User: The target is a protein-tyrosine-phosphatase from Paracholeplasma brassicae, with this sequence: MIDLHCHILHEIDDGSANIEMSIEMIKKQINDGVTTVVLTPHMRSFKPEKVSKIRHNFEQLKEKVKEQNLDVRLLLGSEVYYTKESLSNKHLMTIENTSYVLVEFSTILETPIEEIVYNFRTLKIRPIVAHVERYGYLKKKDYTEIKKTGGLIQVNSSAILGLDGYKRKKWRAIY

The starting design is a 65-residue minibinder: QKSSKNIIIRVKNEEDGNEVFLIFKSENGSKEIEEAIEELEKLLKEGKGKYRIEILSLEEFIKLQ

A model of the two together, with the target as the first chain:
């Protein structure tokens, strides 16, 4: 089991305040059967100094995990809120050793997600469409087109089970 | 900003070999994901065709790409 959508990296965003908190979060993931943690800090800008800080803090965390003999693999990626800049940014951080990046879109403004996925694919980037159930403007054909263009769909299990106000009918359209 | 558990799911149509990859996420633990997989199995049995669900590690998924 993996954690692909996590904000465990310390002192980068509002997910973890310090390295000790990050270690406690990782220990909870291990106890829940997670064997690989992909750290996906929010990327609102791709300034070199922010990228350097993220990479530095990630190496610190990897060293601490090793020192404590925690049985987990750590990988670095990013969570990108889509803007037009996202498509042209050469510092876009895909998941380590992959071409995948976790991408969030507006849940309010209707967004041509399938077209954007296609554009990422022309750059050899494979977007993971985060929490796809939250985009209320998507129809059945949109899910099909996202997958056909090489997008990977992430969905909350609560939406599959019909919890949190989602219907099972809507979930059937995803597969 | 909770951490989440994710499982990579391969849904394969046994009749034509077509496949879809999905990620099931939960902030409530691995039990909720297991329940969601069971729900997907029920939905596939109600539908037409023969499908198989496979759980993949990240490494297994990357190899298939």
């Amino acid at each position: 089991m993996i954690d692909l959508h996590c904000h465990i990296l310390h002192e980068i965003d509002d997910g973890s305040a310090n390295i000790e908190m990050s270690i406690e979060m990782i220990k909870k993931q291990i106890n829940d059967g997670v064997t690989t943690v992909v750290l996906t800090p929010h990327m609102r800008s791709f300034k070199p100094e922010k990228v350097s800080k993220i990479r530095h803090n990630f190496e610190q965390l990897k060293e601490k995990v090793k020192e404590q003999n925690l049985d987990v693999r750590l990988l670095l990626g990013s969570e990108v809120y889509y803007t037009k800049e996202s498509l042209s940014n050469k510092h876009l951080m895909t998941i380590e050793n992959t071409s995948y990046v976790l991408v969030e879109f507006s849940t309010i403004l209707e967004t041509p997600i399938e077209e954007i996925v296609y554009n990422f694919r022309t750059l050899k980037i494979r977007p993971i469409v985060a929490h796809v159930e939250r985009y209320g403007y998507l129809k059945k054909k949109d899910y099909t087109e996202i997958k056909k263009t090489g997008g990977l769909i992430q969905v909350n299990s609560s939406a599959i089970l019909g919890l949190d106000g989602y219907k099972r009918k809507k979930w059937r359209a995803i597969y | 900003q909770k951490s989440s558990k994710n499982i990579i799911i391969r849904v394969k149509n046994e009749e034509d070999g077509n496949e879809v990859f999905l990620i099931f996420k939960s902030e409530n633990g691995s039990k909720e994901i297991e329940e969601a997989i069971e729900e997907l199995e029920k939905l596939l049995k109600e539908g037409k065709g023969k499908y198989r669900i496979e759980i993949l590690s990240l490494e297994e998924f990357i190899k298939l790409q």

Where does it sit?

Expert: Its first strand pairs with the target's backbone at I2, and its second with target I153, V155 and S157. Its first helix lies against target I160, L161, R168, R172 and Y175, and its second reaches target T98 and Y100. All structures and binding effects here are computed, not measured.

User: What does K25I do in the binder's second strand?

Expert: Predicted affinity falls sharply. Lysine rests against target Q154 and N156 while its backbone pairs with V155 and S157. Isoleucine may suit these polar neighbors poorly, but this variant has no reliable modelled placement to inspect.

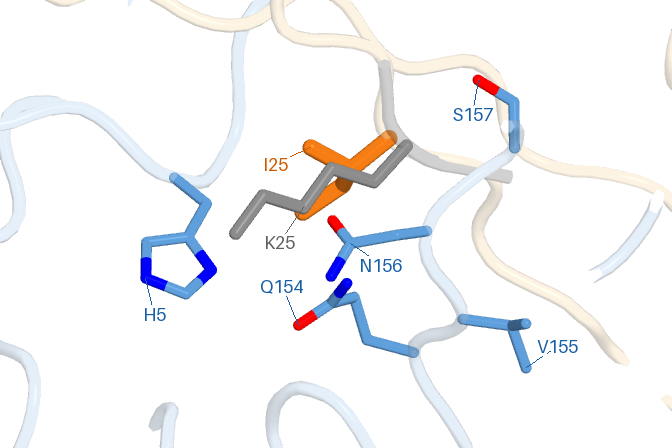
K25I near target Q154, N156 and S157, with the old side chain gray, the new one orange and target residues blue. Only one of the repeated predictions is pictured each time, with dashes for its possible hydrogen bonds; the text follows the consensus of the predictions, so the two can differ.

User: And L40K, in the first helix?

Expert: Computed binding hardly moves. Leucine's contact with target Y175 gives way to a hydrogen bond from lysine to the target's I174 backbone, apparently an even trade. The starting design remains the current lead.

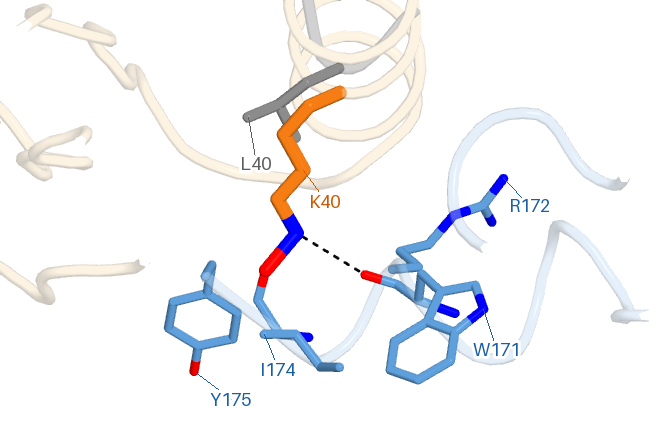
L40K beside target I174 and Y175.

User: What about S26G in the second strand, with E32M and I33P in the first helix?

Expert: The calculation strongly disfavors them, and the binder's position becomes uncertain. Originally all three lie near target S157, and binder E32 hydrogen-bonds to target S158. Glycine could loosen the strand and proline disrupt the helix, but their effects cannot be separated.

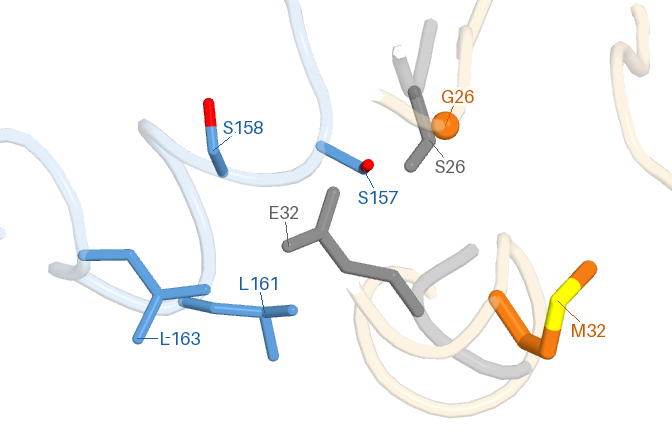
E32M and S26G near target S157 and S158.

User: How do I23L in the second strand and S30P and E39D in the first helix fare?

Expert: They are predicted to weaken binding greatly, leaving no dependable complex. In the current lead, I23 nestles among target L4, I128, L152 and Q154, S30 touches target M1, and E39 forms a salt bridge with target R168. Altered shape, a strained helix or aspartate's shorter reach could each contribute.

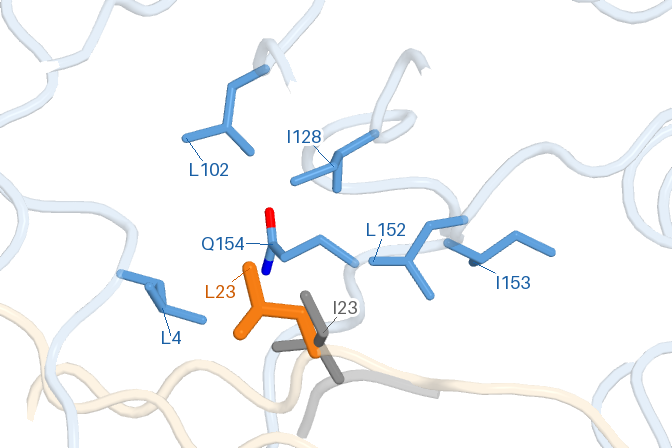
I23L among target L4, I128, L152 and Q154.

User: Suppose N6S in the first strand accompanies A36L and L43F in the first helix.

Expert: Computed binding goes down. Serine keeps the pairing with target I2 but lacks asparagine's hydrogen bond to Q154. Both larger helix residues reach target W171, while binder E39 loses its packing against target I160 and R168. The added bulk may displace the helix.

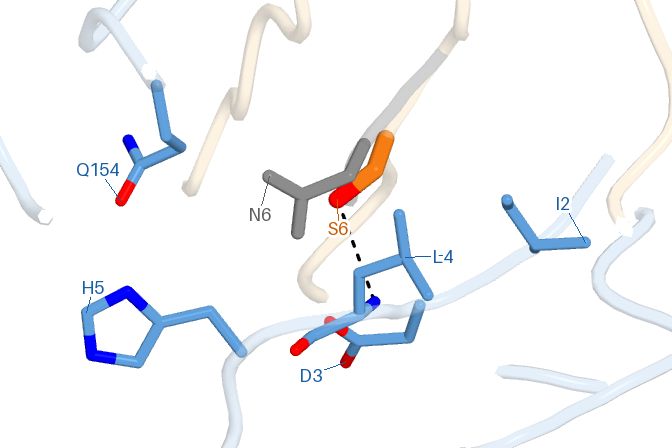
N6S near target I2, L4 and Q154.

User: What happens with S30R in the first helix?

Expert: Predicted affinity rises, making this the current lead. Arginine touches target M1, as serine does. The gains lie elsewhere: binder K2 pairs with the target's H7 backbone, binder S4 hydrogen-bonds to target Q29, and binder K25 meets target H5. The long side chain may help settle the binder's N-terminus indirectly.

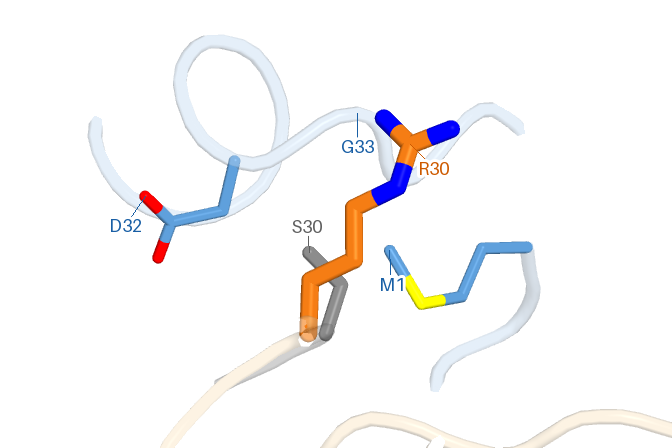
S30R near target M1 and D32.

User: With R30 in place, what about N6I and V20D in the strands, plus F61V in the second helix?

Expert: Computed binding drops steeply. Aspartate gains a salt bridge to target K147, but isoleucine cannot hydrogen-bond to target Q154, and valine loses phenylalanine's contact with target L152. Binder K2 also unpairs from target H7. Together these losses seem to outweigh the new charge pair.

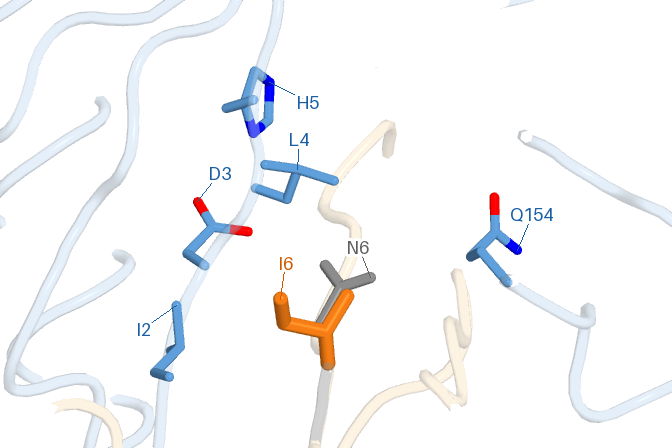
N6I near target I2, L4 and Q154.

User: And S4Y in the N-terminal loop, K5T in the first strand and R30V?

Expert: This variant is heavily disfavored by the calculation. Tyrosine loses serine's hydrogen bonds to target D3 and H5. Threonine, short and uncharged, gives up lysine's salt bridge to target D32 and hydrogen bond to Q29. Valine still meets target M1, so the lost polar network is the likelier cause.

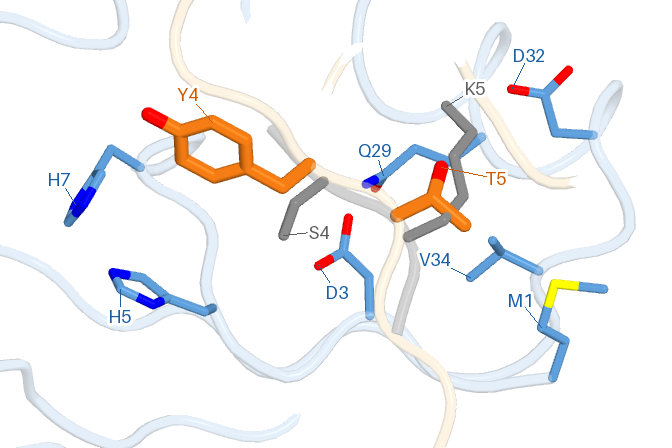
S4Y and K5T near target D3, H5, Q29 and D32.

User: What does E39L do in the first helix?

Expert: Predicted affinity is essentially unchanged, and the current lead stays. The salt bridge to target R168 goes, but leucine lies against target I160, L161 and R168. Hydrophobic contact apparently compensates.

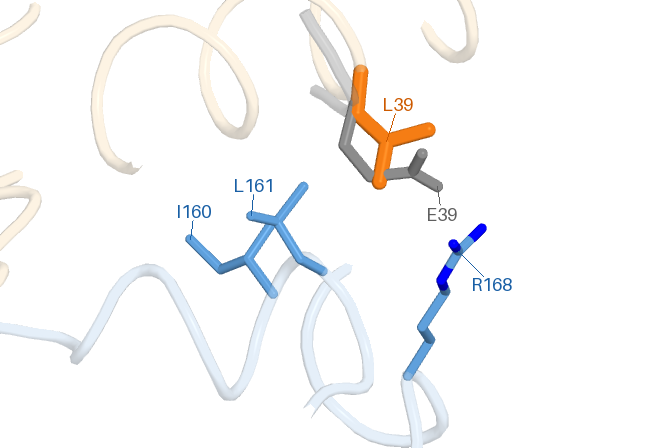
E39L beside target I160, L161 and R168.

User: How about L22I and K25E in the second strand, with G47A in a loop?

Expert: They are predicted to weaken binding. Isoleucine keeps target I153 and I174 and adds Y175, while alanine, unlike glycine, just grazes target R172. Glutamate hydrogen-bonds to target Q154 but loses lysine's contacts with H5 and N156, a possible cost.

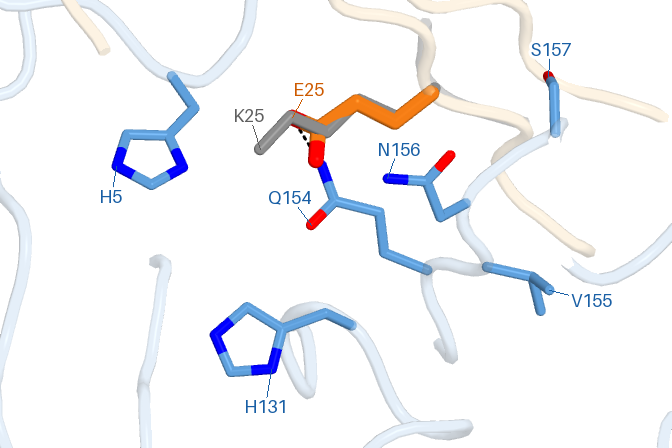
K25E near target H5, Q154 and N156.

User: And L22I with Q1S at the N-terminus and E32D in the first helix?

Expert: Computed binding declines. Position 1 only brushes target H7 either way. Here isoleucine holds target I174 but loses I153, and the shorter aspartate withdraws from target S157 and S158. Both L22I variants fare worse in the predictions, though neither isolates that mutation.

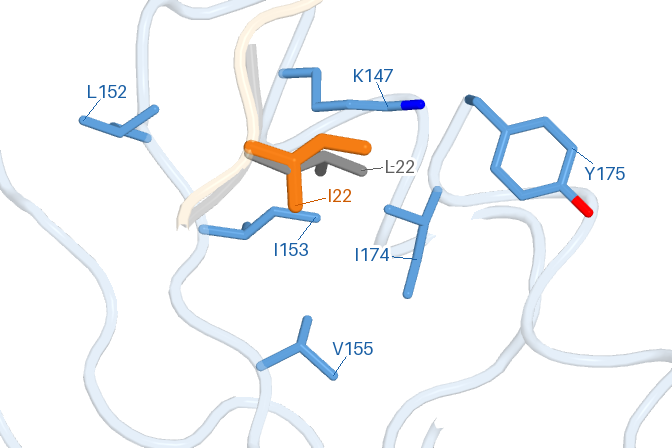
L22I near target I153 and I174.

User: What comes of S3K and S4D in the N-terminal loop, with I23V in the second strand?

Expert: Predicted affinity plunges, and no trustworthy arrangement emerges. In the current lead, S3 touches target I8 and S4 hydrogen-bonds to target D3, which an aspartate could repel. Valine may also underfill the space I23 occupies among target L4, I128 and L152.

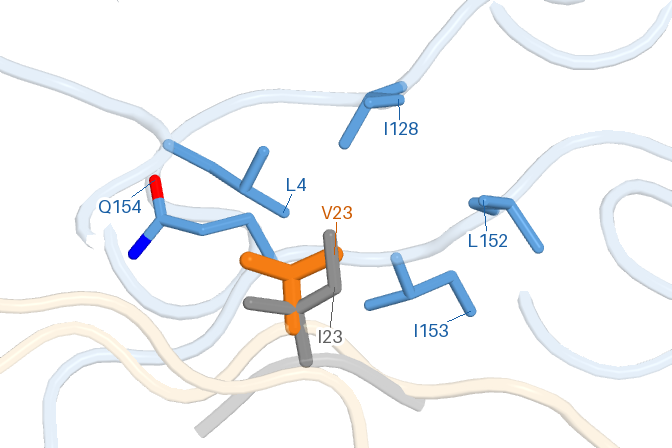
I23V among target L4, I128 and L152.

User: What about V20F, F24L and K25S, all in the second strand?

Expert: The calculation favors this variant, which becomes the current lead. F20 keeps valine's contact with target K147 and adds Y175, plausibly through its larger aromatic surface. L24 largely lets go of target I160. S25 trades lysine's hydrogen bond to target H5 for one to Q154, while binder S4 pairs with the target's H5 backbone. No single mutation can take the credit.

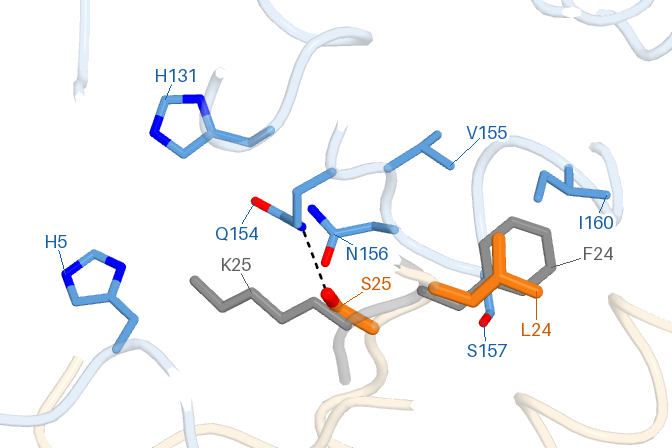
K25S and F24L near target H5, Q154, N156 and I160.

User: On that background, what does A36S do in the first helix?

Expert: Computed binding stays about level, so A36 remains. Serine keeps alanine's contacts with target S157 and I160, touches L161 and hydrogen-bonds to S157. That bond may only repay the cost of shielding a hydroxyl from water.

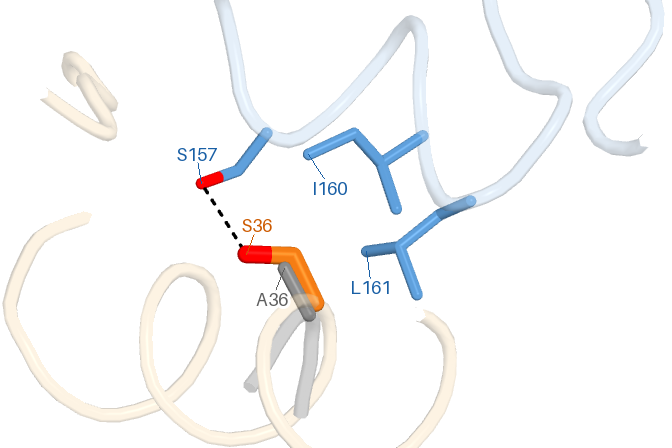
A36S beside target S157, I160 and L161.

User: And S3I, in the N-terminal loop?

Expert: It is predicted to weaken binding. Both side chains touch target Q29, but binder K2 loses target H7 and M25, and binder S4 loses a backbone hydrogen bond to target D3. A branched side chain may distort this loop.

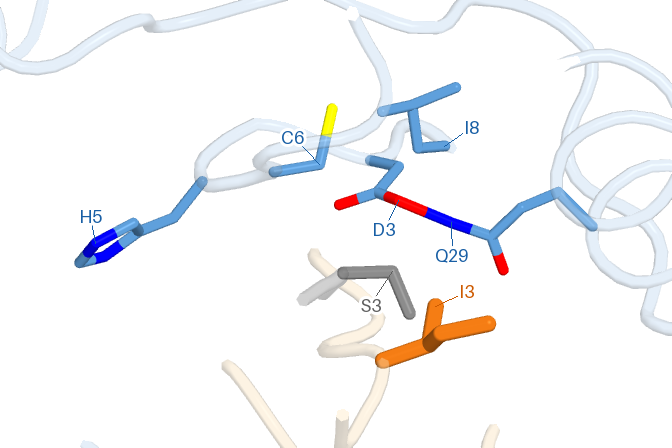
S3I near target D3, H5 and Q29.

User: How does S25I fare in the second strand?

Expert: Predicted affinity falls. Isoleucine preserves the strand pairing and touches target H5, Q154 and N156, but serine's hydrogen bond to Q154 disappears, as does binder S4's pairing with target H5. Together with K25I, this suggests that the polar surroundings suit a branched hydrophobic residue poorly.

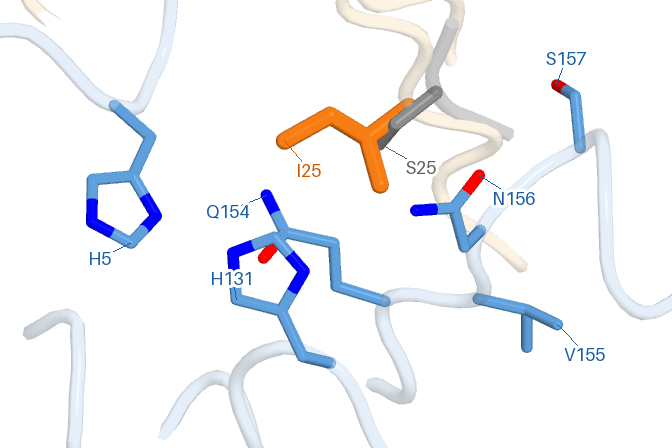
S25I near target H5, Q154 and N156.

User: What about L22A in the second strand, with E32S and E46D in the first helix?

Expert: Computed binding goes down sharply. Alanine keeps target I153 but no longer reaches I174, and aspartate loses the salt bridge to target R172. Serine replaces glutamate's glancing contacts with a hydrogen bond to target S157, apparently too little to compensate. The binder's N-terminal backbone pairing also frays.

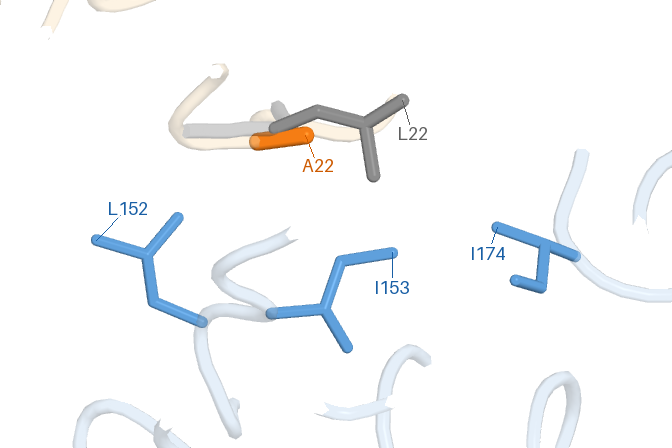
L22A near target I153 and I174.

User: And I33V, in the first helix?

Expert: The calculation disfavors it. Isoleucine only skims target M1 and S157, and valine only S157, which explains little. Binder S4 loses hydrogen bonds to the target's L4 and H5 backbone, so the effect may be indirect.

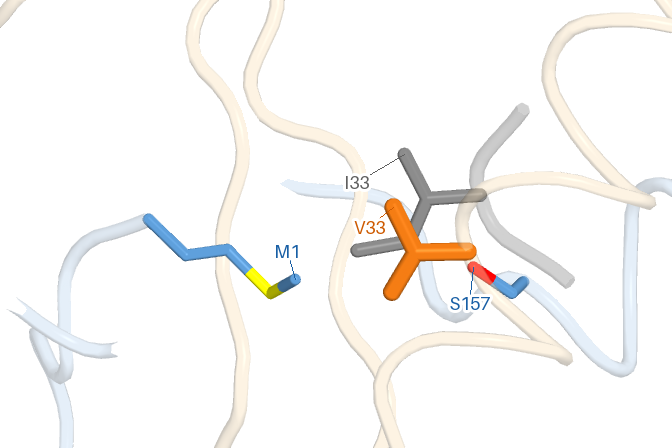
I33V near target M1 and S157.

User: Which design comes out best overall?

Expert: The one carrying V20F, F24L, K25S and S30R. Its modelled interface is confident, and its predicted binding is far stronger than that of the starting design.

Its sequence is: QKSSKNIIIRVKNEEDGNEFFLILSSENGRKEIEEAIEELEKLLKEGKGKYRIEILSLEEFIKLQ

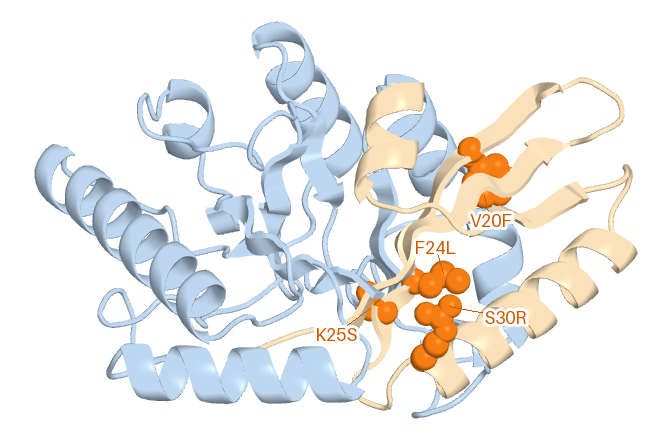
The whole final complex, with the target pale blue, the binder pale orange and side chains that differ from the start as orange spheres.

User: What does this target want from a binder?

Expert: The predictions favor backbone pairing in two regions: binder K2, S4 and N6 with target H7, H5 and I2, and binder I23 and S25 with target I153, V155 and S157. Small polar residues appear to suit binder positions 3, 4 and 25, with lysine at 5 reaching target D32. Arginine is preferred to serine at binder position 30, and isoleucine to valine at 33.

Hydrophobic contact comes from binder I23 among target L4, I128 and L152, binder L22 against target I153 and I174, and binder F20 and F61 against target Y175 and Y100, respectively. Glutamate at binder position 46 reaches target R172. These preferences are less certain because they rest on combined mutations. Binder positions 36, 39 and 40 tolerate serine, leucine and lysine, respectively, without a predicted gain.

The calculations argue against isoleucine at binder positions 3 and 25 and, more tentatively, against proline in the first helix or shortening side chains that fill hydrophobic spaces or form salt bridges. Above all, they favor keeping the N-terminal hydrogen bonds, which several disfavored variants lose even when the mutation lies elsewhere.